Fitting antibody loops to a helical face of a thiamine-binding domain protein

A protein surface that mixes small hydrophobic side chains with charged ones poses an awkward problem. A binder has to cover the greasy parts closely, yet any charge it shields from water needs a new polar partner. This site, mostly helices and an adjoining loop, is such a surface. It belongs to a thiamine-binding protein domain-containing protein from Alphaproteobacteria, and the binder is an antibody Fv.

The target sequence: MKVELIIPALDNDGSDNSAVIEAAIKSFCKLYGGATVYEASGYWVNDAGHLYEDAVKVLVSAATKKEEAKEQLRGLAREVLAVTDQEAVFLSVGGEAEIIE

The starting Fv: VH: EVQLVQSGAEVKKPGSSVKVSCKASGGPFLDHIISWVRQAPGQGLEWMGGIATAALIPNYAQKFQGRVTITADESTSTAYMELSSLRSEDTAVYYCARKDLWGLRAPSWGQGTLVTVSS VL: NFMLTQPHSVSESPGKTVTISCTRSSGSITSYYVYWYQQRPGSAPTTVIYRDSNRPSGVPDRFSGSIDSSSNSASLTISGLKTEDEADYYCQSDGKKRIQLVFGGGTKLTVL

The two are predicted to dock like this:
Amino acid sequence: MKVELIIPALDNDGSDNSAVIEAAIKSFCKLYGGATVYEASGYWVNDAGHLYEDAVKVLVSAATKKEEAKEQLRGLAREVLAVTDQEAVFLSVGGEAEIIE
Amino acid sequence: EVQLVQSGAEVKKPGSSVKVSCKASGGPFLDHIISWVRQAPGQGLEWMGGIATAALIPNYAQKFQGRVTITADESTSTAYMELSSLRSEDTAVYYCARKDLWGLRAPSWGQGTLVTVSS
Amino acid sequence: NFMLTQPHSVSESPGKTVTISCTRSSGSITSYYVYWYQQRPGSAPTTVIYRDSNRPSGVPDRFSGSIDSSSNSASLTISGLKTEDEADYYCQSDGKKRIQLVFGGGTKLTVL
Repeated sequence: MKVELIIPALDNDGSDNSAVIEAAIKSFCKLYGGATVYEASGYWVNDAGHLYEDAVKVLVSAATKKEEAKEQLRGLAREVLAVTDQEAVFLSVGGEAEIIE
Repeated sequence: EVQLVQSGAEVKKPGSSVKVSCKASGGPFLDHIISWVRQAPGQGLEWMGGIATAALIPNYAQKFQGRVTITADESTSTAYMELSSLRSEDTAVYYCARKDLWGLRAPSWGQGTLVTVSS
Repeated sequence: NFMLTQPHSVSESPGKTVTISCTRSSGSITSYYVYWYQQRPGSAPTTVIYRDSNRPSGVPDRFSGSIDSSSNSASLTISGLKTEDEADYYCQSDGKKRIQLVFGGGTKLTVL
């Protein structure tokens, strides 16, 4: 099944998340045997109705044991939260999306 | 019941470096933050920095940026804090603490390591 | 960034109740979890409250933590005071990144 983790390229204060993304890539390789990374644009609308765009990195890999993969990815997502100023991190395992906050 | 066991007390000369270890036992090492906190004689607790143990991403307090290096070794379940260019005002007890990223457990504290910097 | 302000000292008699405040200087106290640590003389800190109001296993239920958004503060309340509760108490909140720790200045509790 597919595993996915999305990390913004910039933190909310404009600082660069490239070190966090690099560490997450290494963790994907360790946990799942590899990582495919692509760049994407995330769009959201704030409470005032303004549209915002964020550059993101989408980390993708494959796993065979669904519950093990979920726990591993949740752990990684919580570390990403701890070292960034993000309020939440998106992950997906086998098409099941989860927001970690 | 994770136990954090720190290396023993050290006496150092000004200008030297110290490296304190913090070994986690009795529970998982990964998916945690290991924080380093010092306490000078008669003073409060002062955060120096920390590290995410799986991703190995450190973060340092601005006051110590450039003098402190925090690392972790998963294979030995041990975190390290190295403080360079020591001065007499660096005399303190240095603690490690572990925060569970899942929020299921209270932070645990190491026993502390006294570092004395004297001429 | 922000500061956490605690009273320097508080005192109360055995059997009574004491409350130690922890006031955040900027930003909302509710945005990040608050922790409380007890430190007896010559000992390492121990956690008595984590994530605002949770009590670790082995901590008596006479210890409680609370958040007051209107005063932008956290409180540690100790009821049924015992002489063994005499210690320094520190509040701690996470900074902008959860890995960053901000400590209050500490409060010396005397049990008379």

Numbering runs sequentially along each chain and follows no antibody scheme. Binder residues are marked VH or VL, and all others belong to the target. Every structure described here, and every gain, loss or tie, is computed rather than measured.

At the start, CDR-H2 lies against target V20, A23, E79 and V83, CDR-H3 sits around R78, and CDR-L3 meets the stretch from L81 to Q86. Each mutant is made from the best design so far, the incumbent, and compared with it.

1. VH I57Y ranks lower than the starting design. The isoleucine, in CDR-H2, rests on a hydrophobic patch formed by target V20, A23 and V83. Tyrosine is longer and has a polar tip, which may suit that patch less well, but the mutant has no reliable modelled pose in which to check.

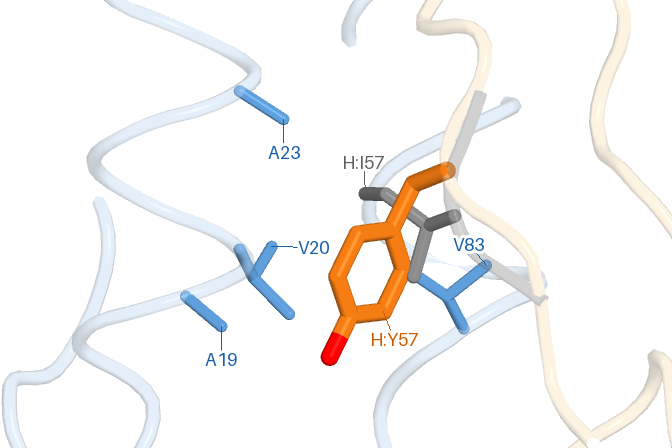
VH I57Y beside target V20, A23 and V83, with the old side chain in gray, the new one in orange and target residues in blue. Each close-up shows one of several predicted models, with close polar atoms joined by dashes; the text goes by what most predictions agree on, which may be fewer bonds.

2. VH A52R makes predicted binding much weaker. This CDR-H2 alanine sits against target E79, so arginine might seem to offer a salt bridge. The model cannot place the mutant with confidence, however, and a likely reason is that a space fitted to a methyl group cannot take so long a side chain.

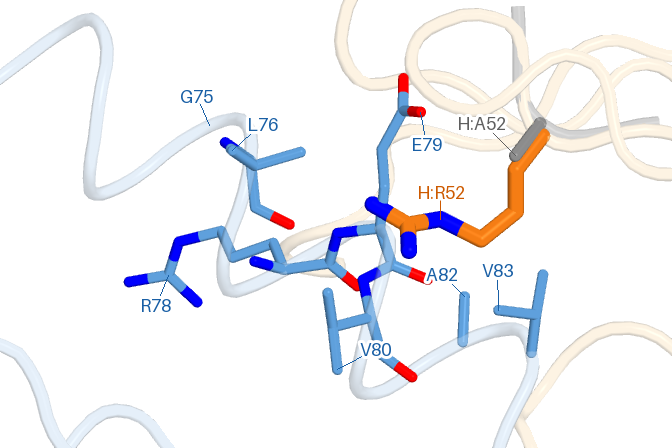
VH A52R laid onto the incumbent's pose, near target R78, E79 and A82.

3. VL K97E is far less likely to bind, by the model. The CDR-L3 lysine touches target V83 and T84, and with glutamate no dependable pose emerges. Target D11 and D85 are nearby, so reversing the charge plausibly introduces repulsion.

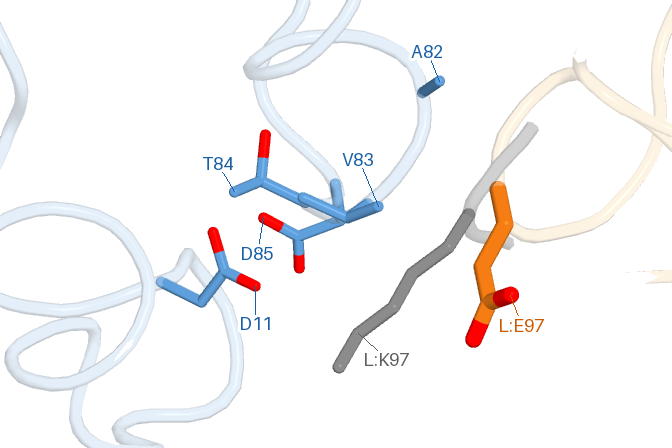
VL K97E with target D11, V83, T84 and D85.

4. VL R98T has a strongly negative predicted effect. This CDR-L3 arginine lies against target L81 and A82, shares a main-chain hydrogen bond with A82, and bonds to the backbone of Q86. The mutant's placement is uncertain, but threonine is probably too short to span those contacts.

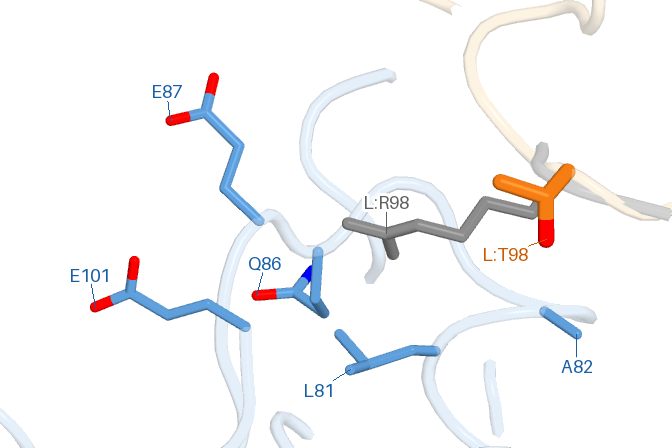
VL R98T with target L81, A82 and Q86.

5. VL R98V ranks far lower. Valine could in principle offer hydrophobic contact to target L81 and A82, but its side chain cannot replace the hydrogen bond to Q86. The model finds no convincing pose, suggesting that a short greasy group is not enough here.

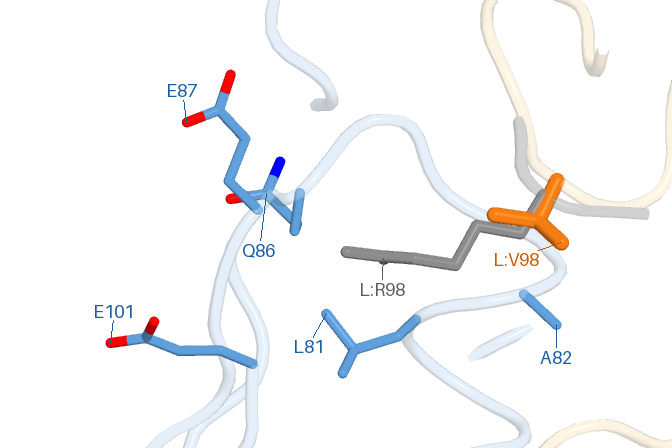
VL R98V beside target L81, A82 and Q86.

6. VL R98N is a much poorer predicted binder, also without a settled pose. Asparagine can donate hydrogen bonds and lacks the beta branching of threonine and valine. What all three replacements give up is arginine's reach and positive charge, so either or both may matter beside the target's acidic loop. The starting design remains the incumbent.

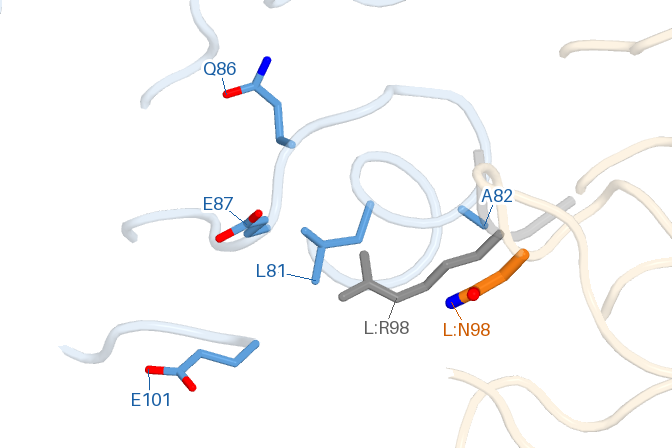
VL R98N near target A82, Q86, E87 and E101.

7. VH A54L makes predicted binding much stronger. The CDR-H2 alanine offers only a backbone hydrogen bond to target E79. Leucine keeps it and reaches K30 and L76, probably burying hydrophobic surface that alanine leaves open. Elsewhere, the hydrogen bond from VL R98 shifts from the backbone of Q86 to that of E87. This mutant becomes the incumbent.

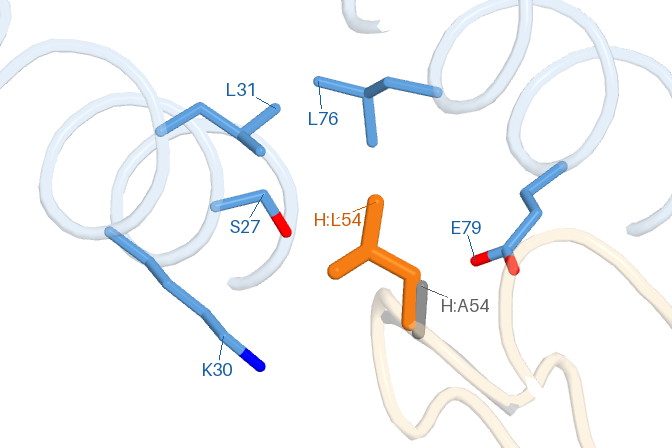
VH A54L with target S27, K30, L76 and E79.

8. VH A55L ranks higher. Here too, alanine's backbone bond to target E79 survives, while leucine adds contact with A23, A24, L76, E79 and V80. It appears to fill a hydrophobic groove between the helices. Nearby, VH T53 gains a hydrogen bond to E79. The change is kept, so the incumbent now carries VH A54L+A55L.

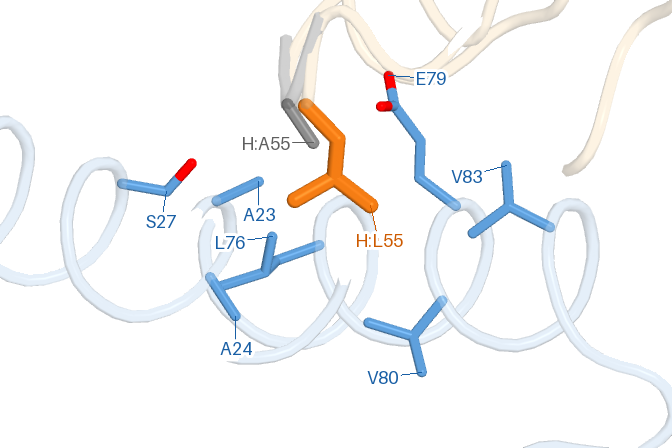
VH A55L among target A23, A24, L76, E79 and V80.

9. VH L101Q has a negative predicted effect. The CDR-H3 leucine covers target R78, E79 and A82, whereas glutamine retains only R78. VH L54 gains contact with E79, but VH D31 and VH T53 lose hydrogen bonds to it, and VL R98 loses its packing against A82. A polar amide seems a poorer cover for this stretch of helix.

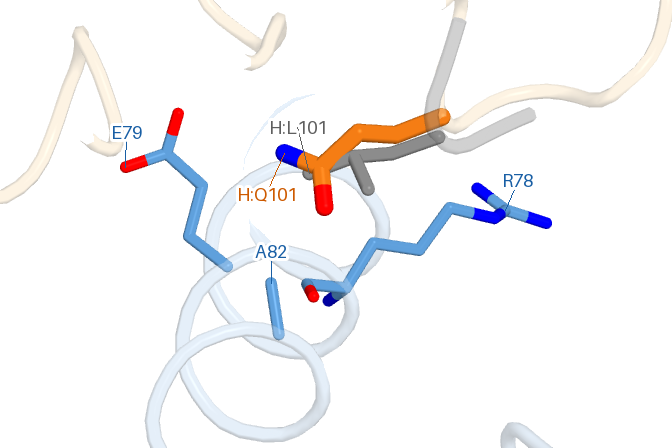
VH L101Q with target R78, E79 and A82.

10. VH I33M is less likely to bind, by the model. Isoleucine in CDR-H1 rests on target A82, while methionine makes no consistent contact with the target. The stiffer, branched side chain may hold its place better against so small a partner. A new contact between VH L54 and E79 does not make up the difference.

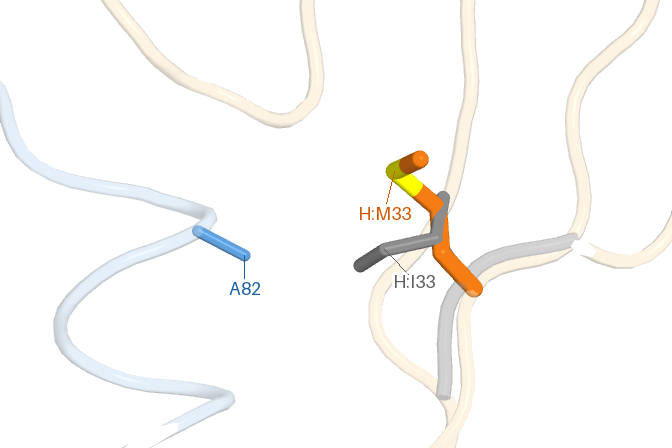
VH I33M beside target A82.

11. VH L55F is a poorer predicted binder. Phenylalanine keeps the leucine's contacts and adds target V20, and VH L54 again picks up E79. However, VH D31, VH H32 and VH T53 all lose hydrogen bonds to E79. The larger ring may nudge the loops out of position, buying extra packing at the cost of polar bonds.

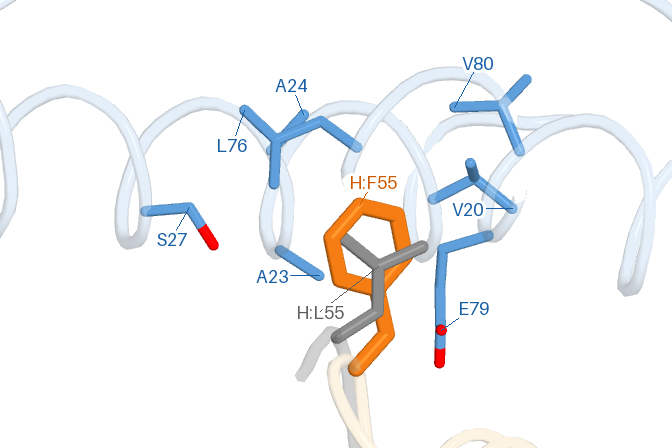
VH L55F among target V20, A23, L76, E79 and V80.

12. VH L101N ranks lower. Like glutamine, asparagine holds on to target R78 but gives up E79 and A82. VH T53 loses its bond to E79 and VH W102 leaves R74 and G75, although VH L54 gains contact with E79. The two amides together suggest that leucine's hydrophobic bulk is useful here.

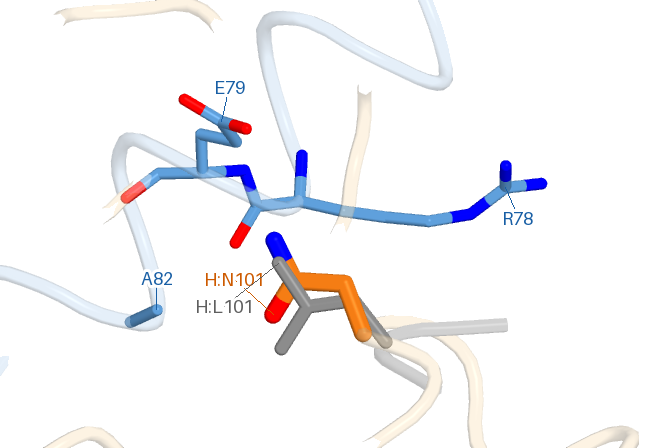
VH L101N beside target R78, E79 and A82.

13. VH D31F is a better predicted binder. The CDR-H1 aspartate touches target G75 and bonds to E79 through its backbone, but also puts a negative charge near that glutamate. Phenylalanine keeps both contacts and extends to Q72 and L76. Relief of repulsion and added packing may each contribute. Meanwhile, VH L54 re-establishes contact with K30, VH T53 loses a backbone bond to E79, and VH L101 slips off A82. This mutant is the new incumbent.

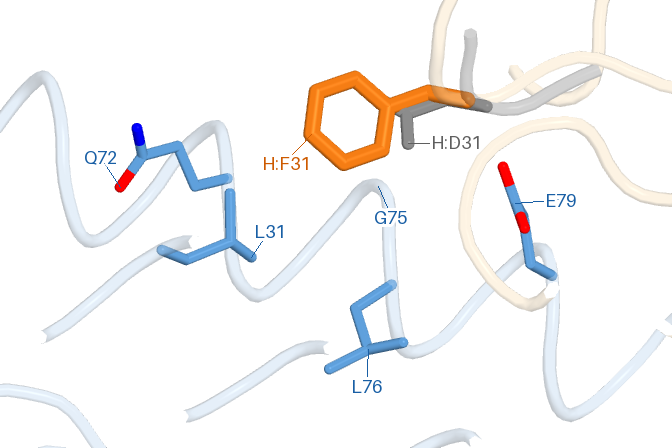
VH D31F with target Q72, G75, L76 and E79.

14. VH W102L leaves predicted binding about the same. The CDR-H3 tryptophan lies across target G75 and R78, and leucine keeps only R78. The large ring's extra coverage apparently adds little. The incumbent stays, with its tryptophan.

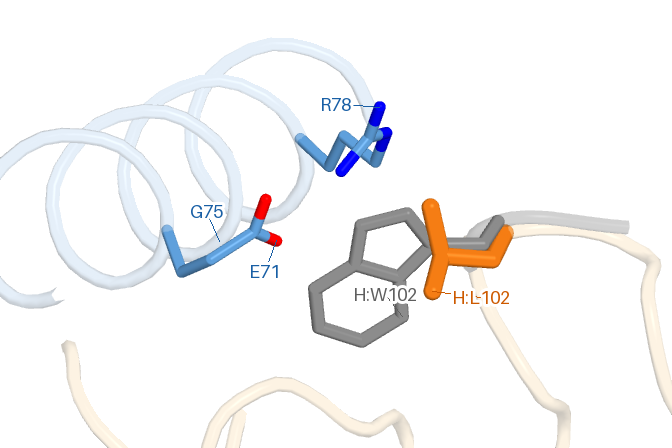
VH W102L near target E71, G75 and R78.

15. VH H32G has a roughly neutral predicted effect. The CDR-H1 histidine makes a backbone hydrogen bond to target E79, whereas glycine only grazes that residue, and VH F31 loses touch with L76. The contacts do not explain why these losses cost so little. The change is not carried forward.

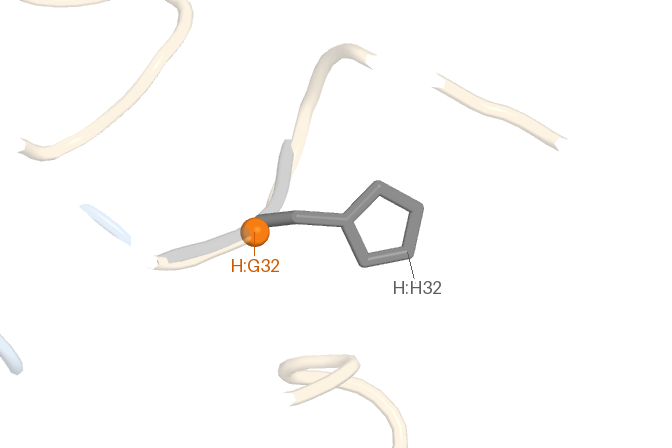
VH H32G, with no target residue close enough to be drawn.

16. VH L55N ranks far lower. Leucine sits among target A23, A24, L76, E79 and V80, and with asparagine the model no longer gives a trustworthy pose. The side chains are broadly similar in shape, which points to polarity: an amide would shed water to enter a mostly hydrophobic groove and get little in return.

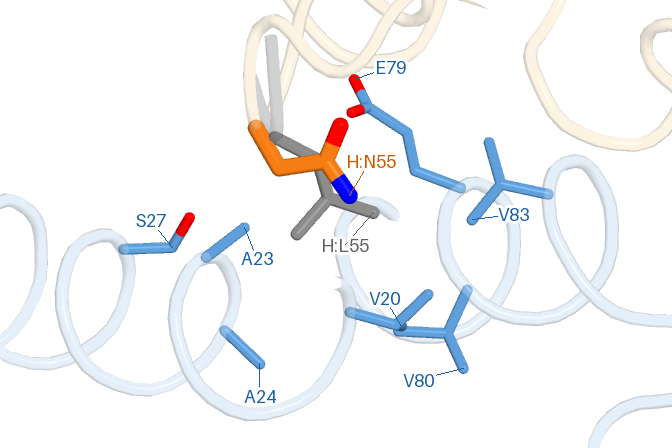
VH L55N laid onto the incumbent's pose, near target A23, A24, E79 and V80.

The best design overall is VH D31F+A54L+A55L. It ranks far higher than the start, and its interface is predicted with confidence.

Its sequence: VH: EVQLVQSGAEVKKPGSSVKVSCKASGGPFLFHIISWVRQAPGQGLEWMGGIATLLLIPNYAQKFQGRVTITADESTSTAYMELSSLRSEDTAVYYCARKDLWGLRAPSWGQGTLVTVSS VL: NFMLTQPHSVSESPGKTVTISCTRSSGSITSYYVYWYQQRPGSAPTTVIYRDSNRPSGVPDRFSGSIDSSSNSASLTISGLKTEDEADYYCQSDGKKRIQLVFGGGTKLTVL

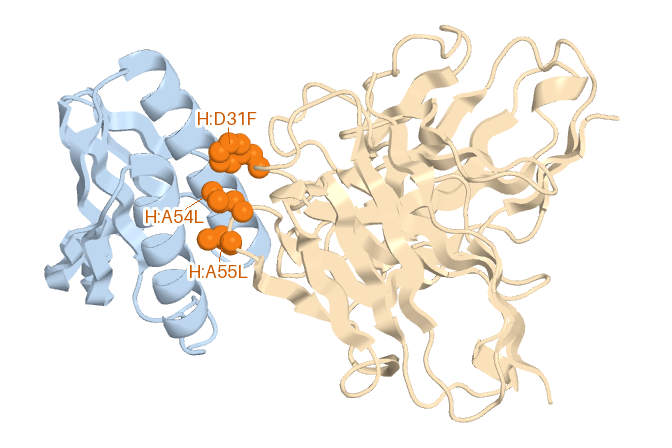
The whole final complex, with the target in pale blue, the binder in pale orange and the side chains that differ from the start as orange spheres.

The predictions favor a binder that surrounds target E79 with hydrogen bonds and covers the neighboring helical surface with hydrophobic side chains. The bonds come from VH T53 and the backbones of VH F31, VH H32, VH L54 and VH L55. For the covering, the preferred choices are leucine at VH 54 and VH 55 and phenylalanine at VH 31, all converging on target L76. Aliphatic side chains at VH I33, VH I57 and VH L101 complete the patch, while VH 52 probably needs to stay small.

At the end of the helix, the model favors keeping VL K97 and VL R98 long and positive, with VL R98 and VL I99 pairing their backbones with target A82. Framework residue VH E74 forms a salt bridge with K30, though its worth is untested. VH 32 tolerates glycine and VH 102 tolerates leucine.

The predictions argue against acids at VH 31 or VL 97, amides at VH 55 or VH 101, and short side chains at VL 98. They also disfavor methionine at VH 33, arginine at VH 52, and the aromatic rings tried at VH 55 and VH 57. Added bulk appears to pay where it reaches uncovered surface while leaving most of the bonding around E79 intact.